# Case Study: Redesigning a Minibinder Against a Bacterial Transglycosylase

The target is a transglycosylase from Bacteria; the sequence shown may be one domain of it.

Target sequence: MKVTCDGCNKAFDPTNKMLIEHRMQGDLIEVYFNCPICKKKHHVCWHNSETKNLQKLIHKAENAKDGEKVAEYRDKLKTAMDKLNNRT

Starting binder sequence: MKSIKNLFLAIFAIRMQAEKAKDKGLADAADVMLDYVLSSPKKKRELREYLRYLKRTDPDEFYFIKNYAQNSNSSAIKEILEILEEVEKEQ

Computed backbone of the complex, before any changes:
């Protein structure tokens, strides 16, 4: 599956090593990757301790086969991610 | 990255590679990024529009993605599957 860079208009195959998490000041992490061809930075999302904790809770609920808690925690995660990422 | 197409394709490709490499940390990161897309009604609507376009213009890729999603235990991927199934029924 190929992704096209909107900087150089070339396609590349994403790799697991391309994803970068950079700690910012406060409780904020930027998740991004760099185009392997033109090196343009591509911001993916913001992350923080609340969203990381919710993801851990989701994985616990998934492993326990607890569909109600999965749904509850995913709804909370969506709210937290929306608040963090969509308030431009 | 502004294009929902490129964002979704990058995240989905990363998720698949993480699972192949058995890299749970990277698979978890990809799932958080999927929930970022799913957290916004605007982004969900744009994703649905892209998937409609993909089914019309590249059905082999559409069904490749759907088949992967059907075989995943990820709750975030299962929500993507729900959108794929809705798009499939529309057409």
């Amino acid at each position: 599956m190929k992704v096209t860079c909107d900087g150089c208009n070339k396609a590349f195959d994403p790799t697991n090593k391309m994803l970068i998490e950079h700690r910012m000041q406060g409780d904020l992490i930027e998740v991004y990757f760099n185009c392997p061809i033109c090196k343009k930075k591509h911001h993916v999302c913001w992350h923080n301790s609340e969203t990381k904790n919710l993801q851990k809770l989701i994985h616990k609920a998934e492993n326990a086969k607890d569909g109600e808690k999965v749904a509850e925690y995913r709804d909370k995660l969506k709210t937290a991610m929306d608040k963090l990422n969509n308030r431009t | 990255m502004k294009s929902i197409k490129n964002l979704f394709l990058a995240i989905f490709a990363i998720r698949m590679q993480a699972e192949k490499a058995k890299d749970k940390g990277l698979a978890d990161a990809a799932d958080v990024m999927l929930d970022y897309v799913l957290s916004s009604p605007k982004k969900k609507r744009e994703l649905r529009e892209y998937l409609r376009y993909l089914k019309r213009t590249d059905p082999d890729e559409f069904y490749f993605i759907k088949n992967y999603a059907q075989n995943s235990n990820s709750s975030a991927i299962k929500e993507i599957l729900e959108i794929l199934e809705e798009v499939e029924k529309e057409q």

Structures and outcomes alike were computed, not measured: "better" and "worse" reflect how the interface scored in predicted structures.

## Met1Lys

The first mutation replaced Met1, in the loop that opens the binder. Its side chain lay against Phe33 and His42 of the target, and its backbone hydrogen-bonded with the backbone of target His43.

The Met1Lys variant was predicted to bind about as well as the starting design, which remained the best design so far. Lys1 kept no lasting contact with the target. The likely inference is that the contacts of Met1 contributed little to the predicted binding.

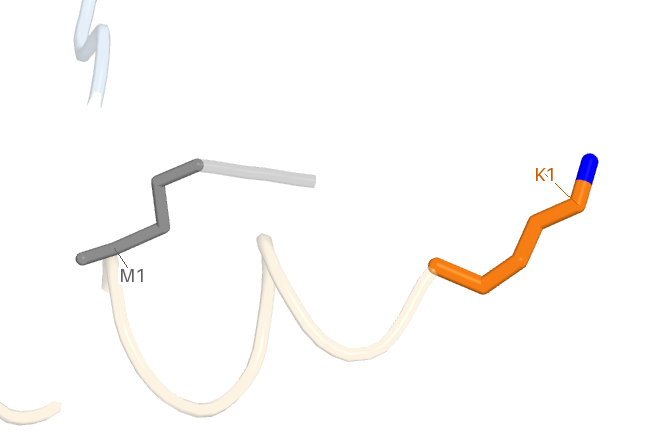
Met1Lys, with the old side chain in gray and the new one in orange; no target residue, which would be blue, is close enough to be drawn. In every panel, a dashed line is a polar contact in that particular model; the text follows the consensus of the predictions, so the two can differ.

## Ala76Glu

Ala76 sits on helix 5 of the binder, where its small side chain only grazed target Arg74. The mutation put a longer, negatively charged side chain there.

The short version for Ala76Glu: likely worse binding than the starting design, which was kept. The model gave no reliable placement for Glu76. An acid near an arginine is reasonable on charge alone, so the contacts leave this result unexplained.

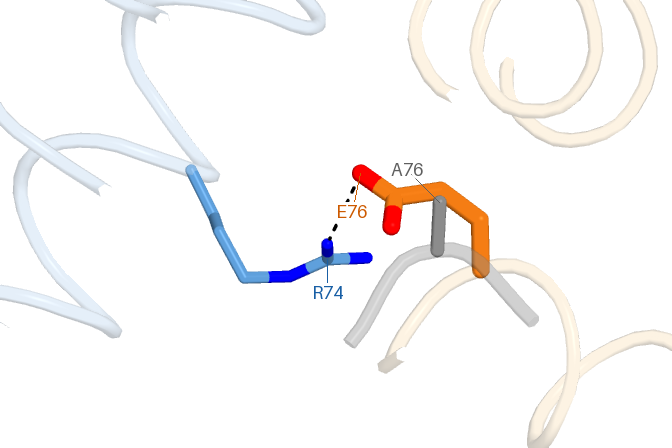
Ala76Glu on helix 5 of the binder, with target Arg74.

## Ser39Asp

Ser39, on helix 2 of the binder, rested against Lys78 of the target. The mutation exchanged a small, neutral polar side chain for a negatively charged one.

In this binder, Ser39Asp was predicted to reduce binding, and the starting design stayed in place. No trustworthy position emerged for Asp39. Attraction to Lys78 might have been expected, and the contacts do not show why it failed to help.

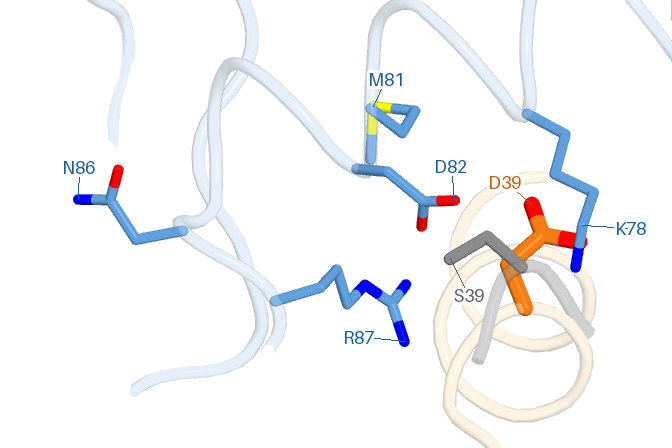
Ser39Asp on helix 2 of the binder, with target Lys78, Met81, Asp82, Asn86 and Arg87.

## Asp35Phe

Asp35, also on helix 2, formed a salt bridge with target Arg74 and lay against target Leu77. The mutation replaced its charge with a large aromatic ring.

Summed up in a word, Asp35Phe was predicted to be worse than the starting design, which was retained. The pose of Phe35 was too uncertain to interpret closely. A likely reason is that phenylalanine carries no charge with which to answer Arg74.

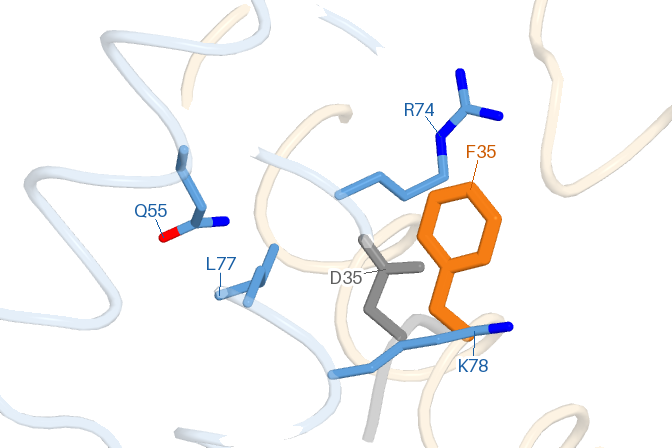
Asp35Phe on helix 2 of the binder, with target Gln55, Arg74, Leu77 and Lys78.

## Ser39His and Ser75Glu

Two mutations were made together. Ser39 rested against target Lys78. Ser75, on helix 5, hydrogen-bonded to target Glu62 through both its backbone and its side chain; the side chain also hydrogen-bonded to target Arg74 and packed against it.

The Ser39His, Ser75Glu variant was expected to bind worse than the starting design, which was kept. Neither new side chain was placed with confidence. Glu75 would bring negative charge towards Glu62, a plausible source of repulsion, but the design cannot show how much each mutation mattered.

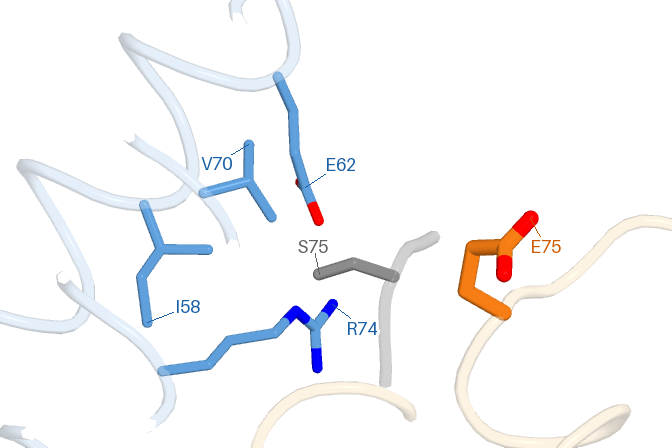
Ser75Glu on helix 5 of the binder, with target Ile58, Glu62, Val70 and Arg74.

## Glu79Lys

Glu79, one helical turn beyond Ser75, formed salt bridges with Arg74 and Lys78 of the target. The mutation reversed its charge.

The short version for Glu79Lys: likely worse binding, with the starting design still the best so far. Lys79 had no dependable pose. The probable reason is simple: a positive side chain cannot form salt bridges with two positive residues and would tend to repel them.

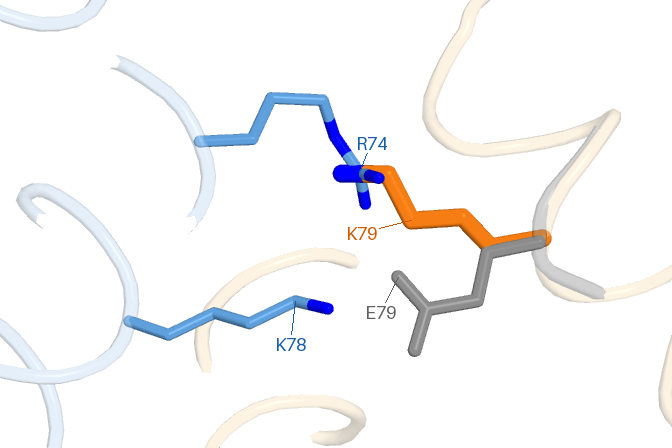
Glu79Lys on helix 5 of the binder, with target Arg74 and Lys78.

## Asn6Ile and Leu26Ser

This pair touched two helices. Asn6, on helix 1, hydrogen-bonded to the backbone of target Thr4. Leu26, on helix 2, packed against target Asn16 and Leu19.

In this binder, Asn6Ile with Leu26Ser was predicted to improve binding, and the double mutant became the best design so far. Ile6 packed against target Asp6, while Ser26 packed against target Asn16 and hydrogen-bonded to its backbone. Nearby, binder Lys2 gained a salt bridge with target Asp6 and packed on target His42, though it also came close to the like-charged Lys40; Met1 lost its packing on Phe33 and His42. Serine's polarity plausibly suits the exposed backbone at Asn16, but the gain belongs to the pair.

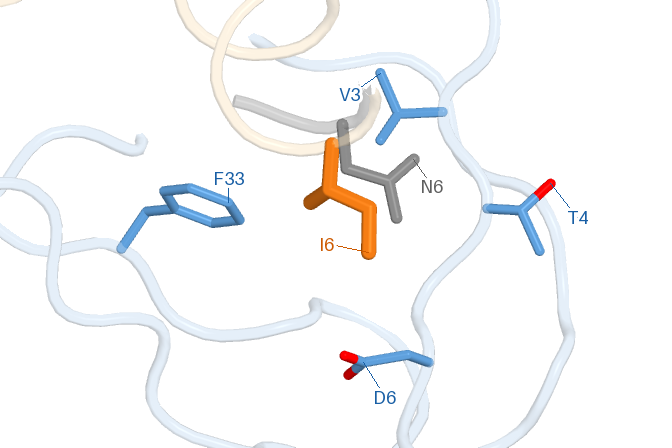
Asn6Ile on helix 1 of the binder, with target Val3, Thr4, Asp6 and Phe33.

## Asp23Glu and Ala29Gly

Asp23, in the loop before helix 2, hydrogen-bonded to target Asn16 and formed a salt bridge with target Lys17. Ala29, on helix 2, lightly touched target Leu19, Glu21 and Gln55. Both were changed at once.

In a word, the pair was predicted to be worse, and the Asn6Ile, Leu26Ser design was kept. Glu23 held no stable contact, and Gly29 only brushed Gln55. Binder Lys2 also lost its contacts with Asp6, Lys40 and His42, while Ile6, Leu9 and Ala10 gained packing on His42, Val3 and Pro14 respectively. Glutamate has the same charge as aspartate but is longer, so its reach may have suited the site less well; the effect of glycine cannot be separated.

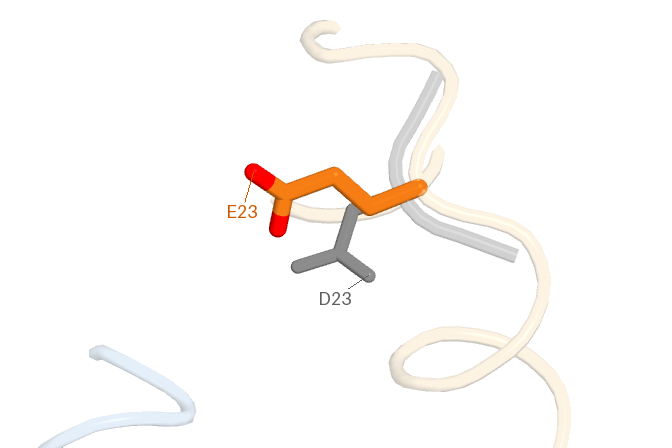
Asp23Glu in the loop before helix 2 of the binder; no target residue is close enough to be drawn.

## Ile14Val

Ile14, on helix 1, packed against target Leu19. The mutation shortened the side chain while keeping it hydrophobic and branched.

The Ile14Val variant was predicted to bind about as well as the best design so far, which did not change. Val14 packed against target Asn16, Met18 and Leu19, while binder Met33 exchanged packing on Leu19 for packing on Cys45. The similar character of the two side chains probably accounts for the small effect.

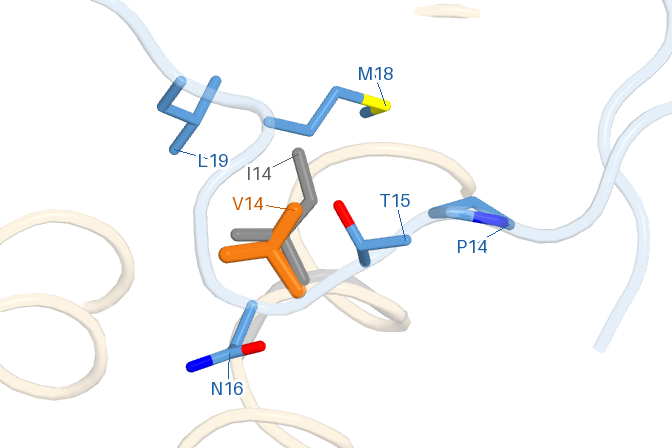
Ile14Val on helix 1 of the binder, with target Pro14, Thr15, Asn16, Met18 and Leu19.

## Met33Ala

Met33, on helix 2, packed against Leu19, Val31 and Val44 of the target. The mutation cut this long hydrophobic side chain back to a single methyl group.

The short version for Met33Ala: likely much better binding. It became the best design so far. Ala33 itself only skimmed target Val44 and Cys45, but its neighbors gained: Ala29 packed on target Leu19 and Glu21, and Ser39 on target Met81. Asp28 lost its packing on His59. The smaller side chain may have let the rest of helix 2 settle more closely against the target.

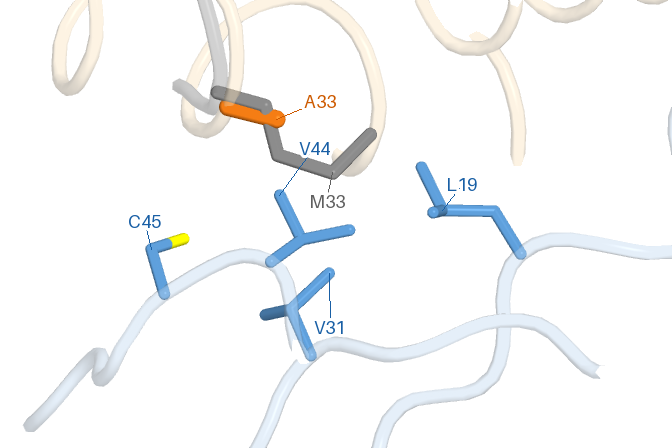
Met33Ala on helix 2 of the binder, with target Leu19, Val31, Val44 and Cys45.

## Lys2Asn and Glu61Asp

Lys2, in the opening loop, hydrogen-bonded to target His42 and packed against it, but lay near the like-charged Lys40. Glu61, on helix 4, packed against target Met1. The two were mutated together.

In this binder, Lys2Asn with Glu61Asp was not predicted to alter binding appreciably, and the Met33Ala design was kept. Asn2 hydrogen-bonded to His42 and to the backbone of His43. Asp61 lost contact with the target, as did Ala13 with Met1. Asparagine's polarity probably preserved the link to His42, though the pair can only be judged as a whole.

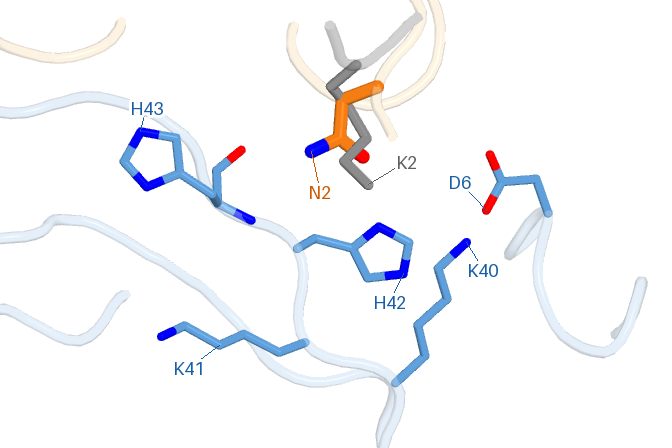
Lys2Asn in the opening loop of the binder, with target Asp6, Lys40, Lys41, His42 and His43.

## Ala76Asp

Position 76 was changed again, now on the improved background. Ala76 still only grazed target Arg74, and the mutation introduced a short acidic side chain.

In a word, Ala76Asp was predicted to be neutral, so the best design so far stayed as it was. Asp76 formed a salt bridge with Arg74, as opposite charges would suggest, while Asp28 lost its hydrogen bond to target His59. That loss may have offset the new bridge.

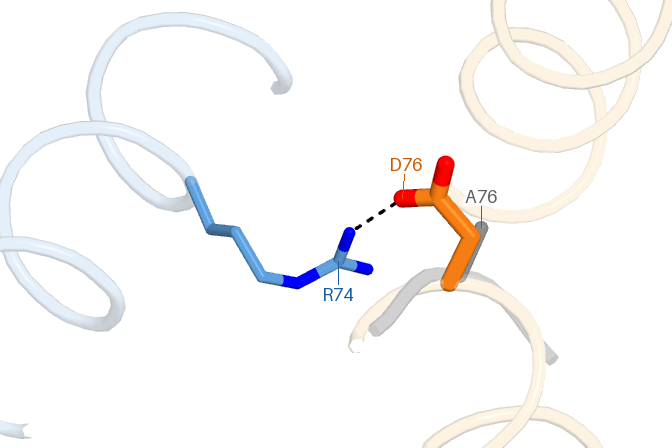
Ala76Asp on helix 5 of the binder, with target Arg74.

## Ala76Glu, on the Met33Ala Background

The longer acid was also placed at position 76 on this background, again replacing an alanine that grazed target Arg74.

The Ala76Glu variant was this time predicted to bind about as well as the best design so far, which was retained. Glu76 formed a salt bridge with Arg74 but came near the like-charged Glu62, and Ser75 lost its hydrogen bond to, and packing on, Arg74. The new attraction was probably offset by these costs.

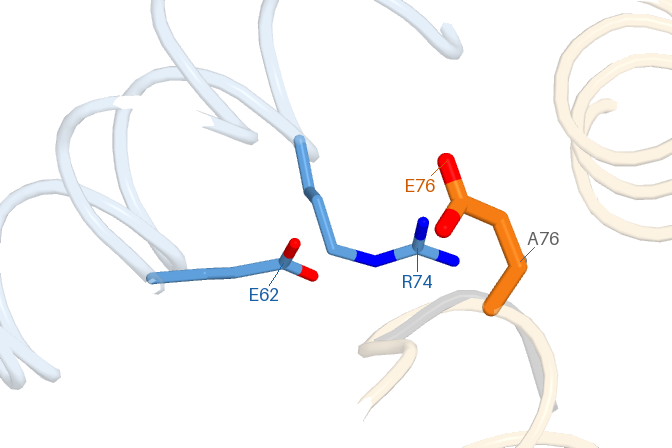
Ala76Glu on helix 5 of the binder, with target Glu62 and Arg74.

## Ile6Trp and Ala13Ile

Both mutations enlarged hydrophobic side chains on helix 1. Ile6 packed against target Cys5, and Ala13 against target Met1 and Pro14.

The short version for the pair: likely no change, and no replacement of the best design so far. Trp6 packed on target Val3, Phe33 and His42 and hydrogen-bonded to the backbone of Thr4. Ile13 kept the contacts of Ala13. Elsewhere, Ile14 exchanged Asn16 for Pro14, and Phe64 took up packing on Met1 as Phe12 lost it. More contact surface evidently did not guarantee a better prediction.

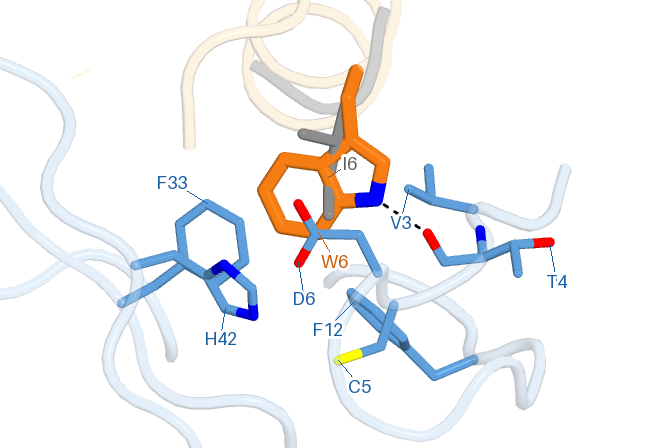
Ile6Trp on helix 1 of the binder, with target Val3, Thr4, Cys5, Asp6, Phe12, Phe33 and His42.

## Ala10Lys

Ala10, on helix 1, packed against target Phe33. The mutation added a long, positively charged side chain.

In this binder, Ala10Lys was not predicted to change binding noticeably, and the best design so far held its place. Lys10 packed on target Val3 and Phe33 and hydrogen-bonded to the backbone of Thr4. Binder Lys43 also gained a salt bridge with target Asp82, while Phe12 lost Met1. The contacts do not explain why these additions brought no gain.

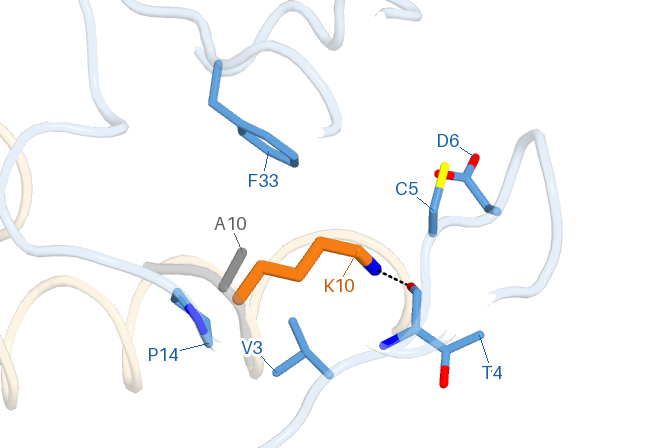
Ala10Lys on helix 1 of the binder, with target Val3, Thr4, Cys5, Asp6, Pro14 and Phe33.

## Ser39Asn

On this background Ser39 packed against Lys78, Met81 and Asp82 of the target. The mutation kept the side chain polar and neutral but made it larger.

In a word, Ser39Asn was predicted to be worse, and the best design so far was kept. Asn39 still packed on Lys78 and Met81 but no longer on Asp82, although Asp28 regained packing on target His59. The added bulk may have fitted poorly here.

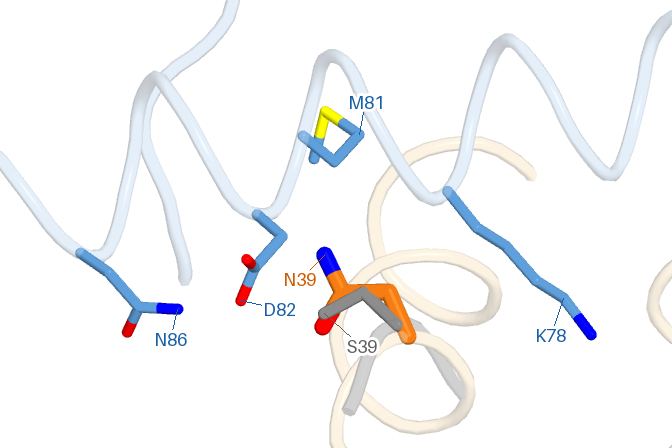
Ser39Asn on helix 2 of the binder, with target Lys78, Met81, Asp82 and Asn86.

## Val32Phe

Val32, on helix 2, packed against target His47 and Met81. The mutation substituted a much larger aromatic side chain.

The Val32Phe variant was predicted to bind neither better nor worse, so the best design so far remained. Phe32 packed on target His47, Thr51, Lys52, Gln55 and Met81, and binder Lys44 moved out of range of the like-charged Lys78. The rigid ring may have gained contacts at some cost in fit.

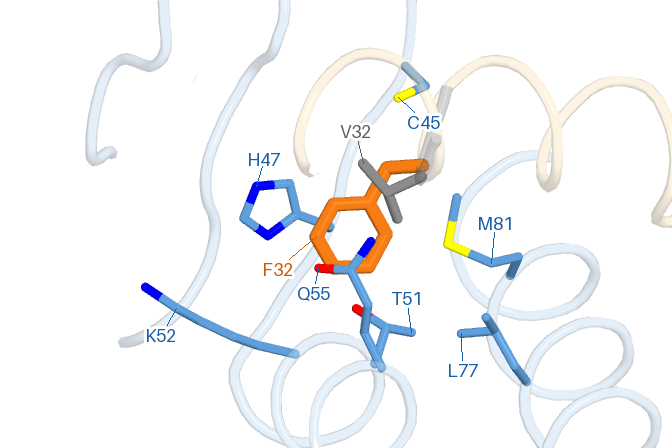
Val32Phe on helix 2 of the binder, with target Cys45, His47, Thr51, Lys52, Gln55, Leu77 and Met81.

## Val32Met

The same valine, with the same packing on target His47 and Met81, was replaced by a long, flexible, hydrophobic side chain.

The short version for Val32Met: likely better binding than the best design so far, whose place it took. Met32 packed on target His47, Thr51, Gln55 and Met81, and Lys44 again moved away from Lys78. Since phenylalanine reached the same four residues without a predicted gain, the flexibility of methionine may be what suited this surface.

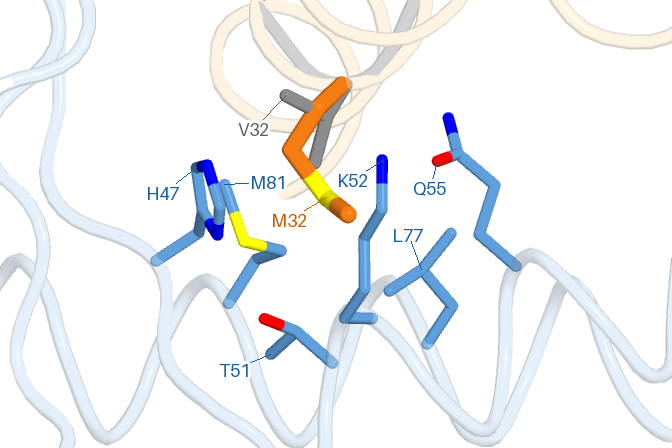
Val32Met on helix 2 of the binder, with target His47, Thr51, Lys52, Gln55, Leu77 and Met81.

## The Final Design

The Val32Met design was the overall best, predicted to bind far better than the starting design. It carried Asn6Ile, Leu26Ser, Met33Ala and Val32Met.

Final binder sequence: MKSIKILFLAIFAIRMQAEKAKDKGSADAADMALDYVLSSPKKKRELREYLRYLKRTDPDEFYFIKNYAQNSNSSAIKEILEILEEVEKEQ

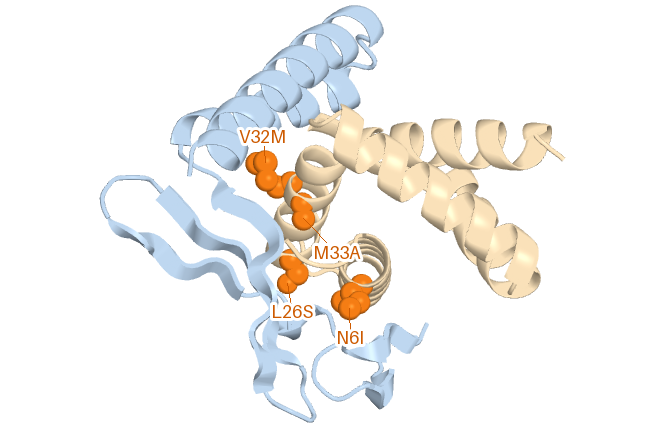
The whole final complex, with the target in pale blue, the binder in pale orange and the side chains that differ from the start as orange spheres.

## What This Target Wants from a Binder

The predictions favored a binder whose second helix lies close to the target. Position 32 did best with a long, flexible hydrophobic side chain reaching His47, Thr51, Gln55 and Met81, whereas position 33 did best with a very small one. At position 39, serine was preferred: aspartate and asparagine were each predicted to be worse, as was histidine, though only alongside a change at position 75.

Charge mattered opposite Arg74 and Lys78 of the target. The predictions favored keeping acids at positions 35 and 79, and avoiding an uncharged ring at the first or a positive charge at the second. Serine at 75 was worth keeping for its hydrogen bonds to Glu62 and Arg74, though its replacement was tried only in a pair. An added acid at 76 brought no gain on either background.

Near Asn16 and Lys17, the final design used serine at 26 and aspartate at 23. Support for both is less certain, because each position was changed only in a pair; the same holds for isoleucine at 6. Helix 1 was otherwise tolerant: valine at 14 and lysine at 10 changed little. The broader lesson is that fit and matched charge counted for more in these predictions than the number of contacts.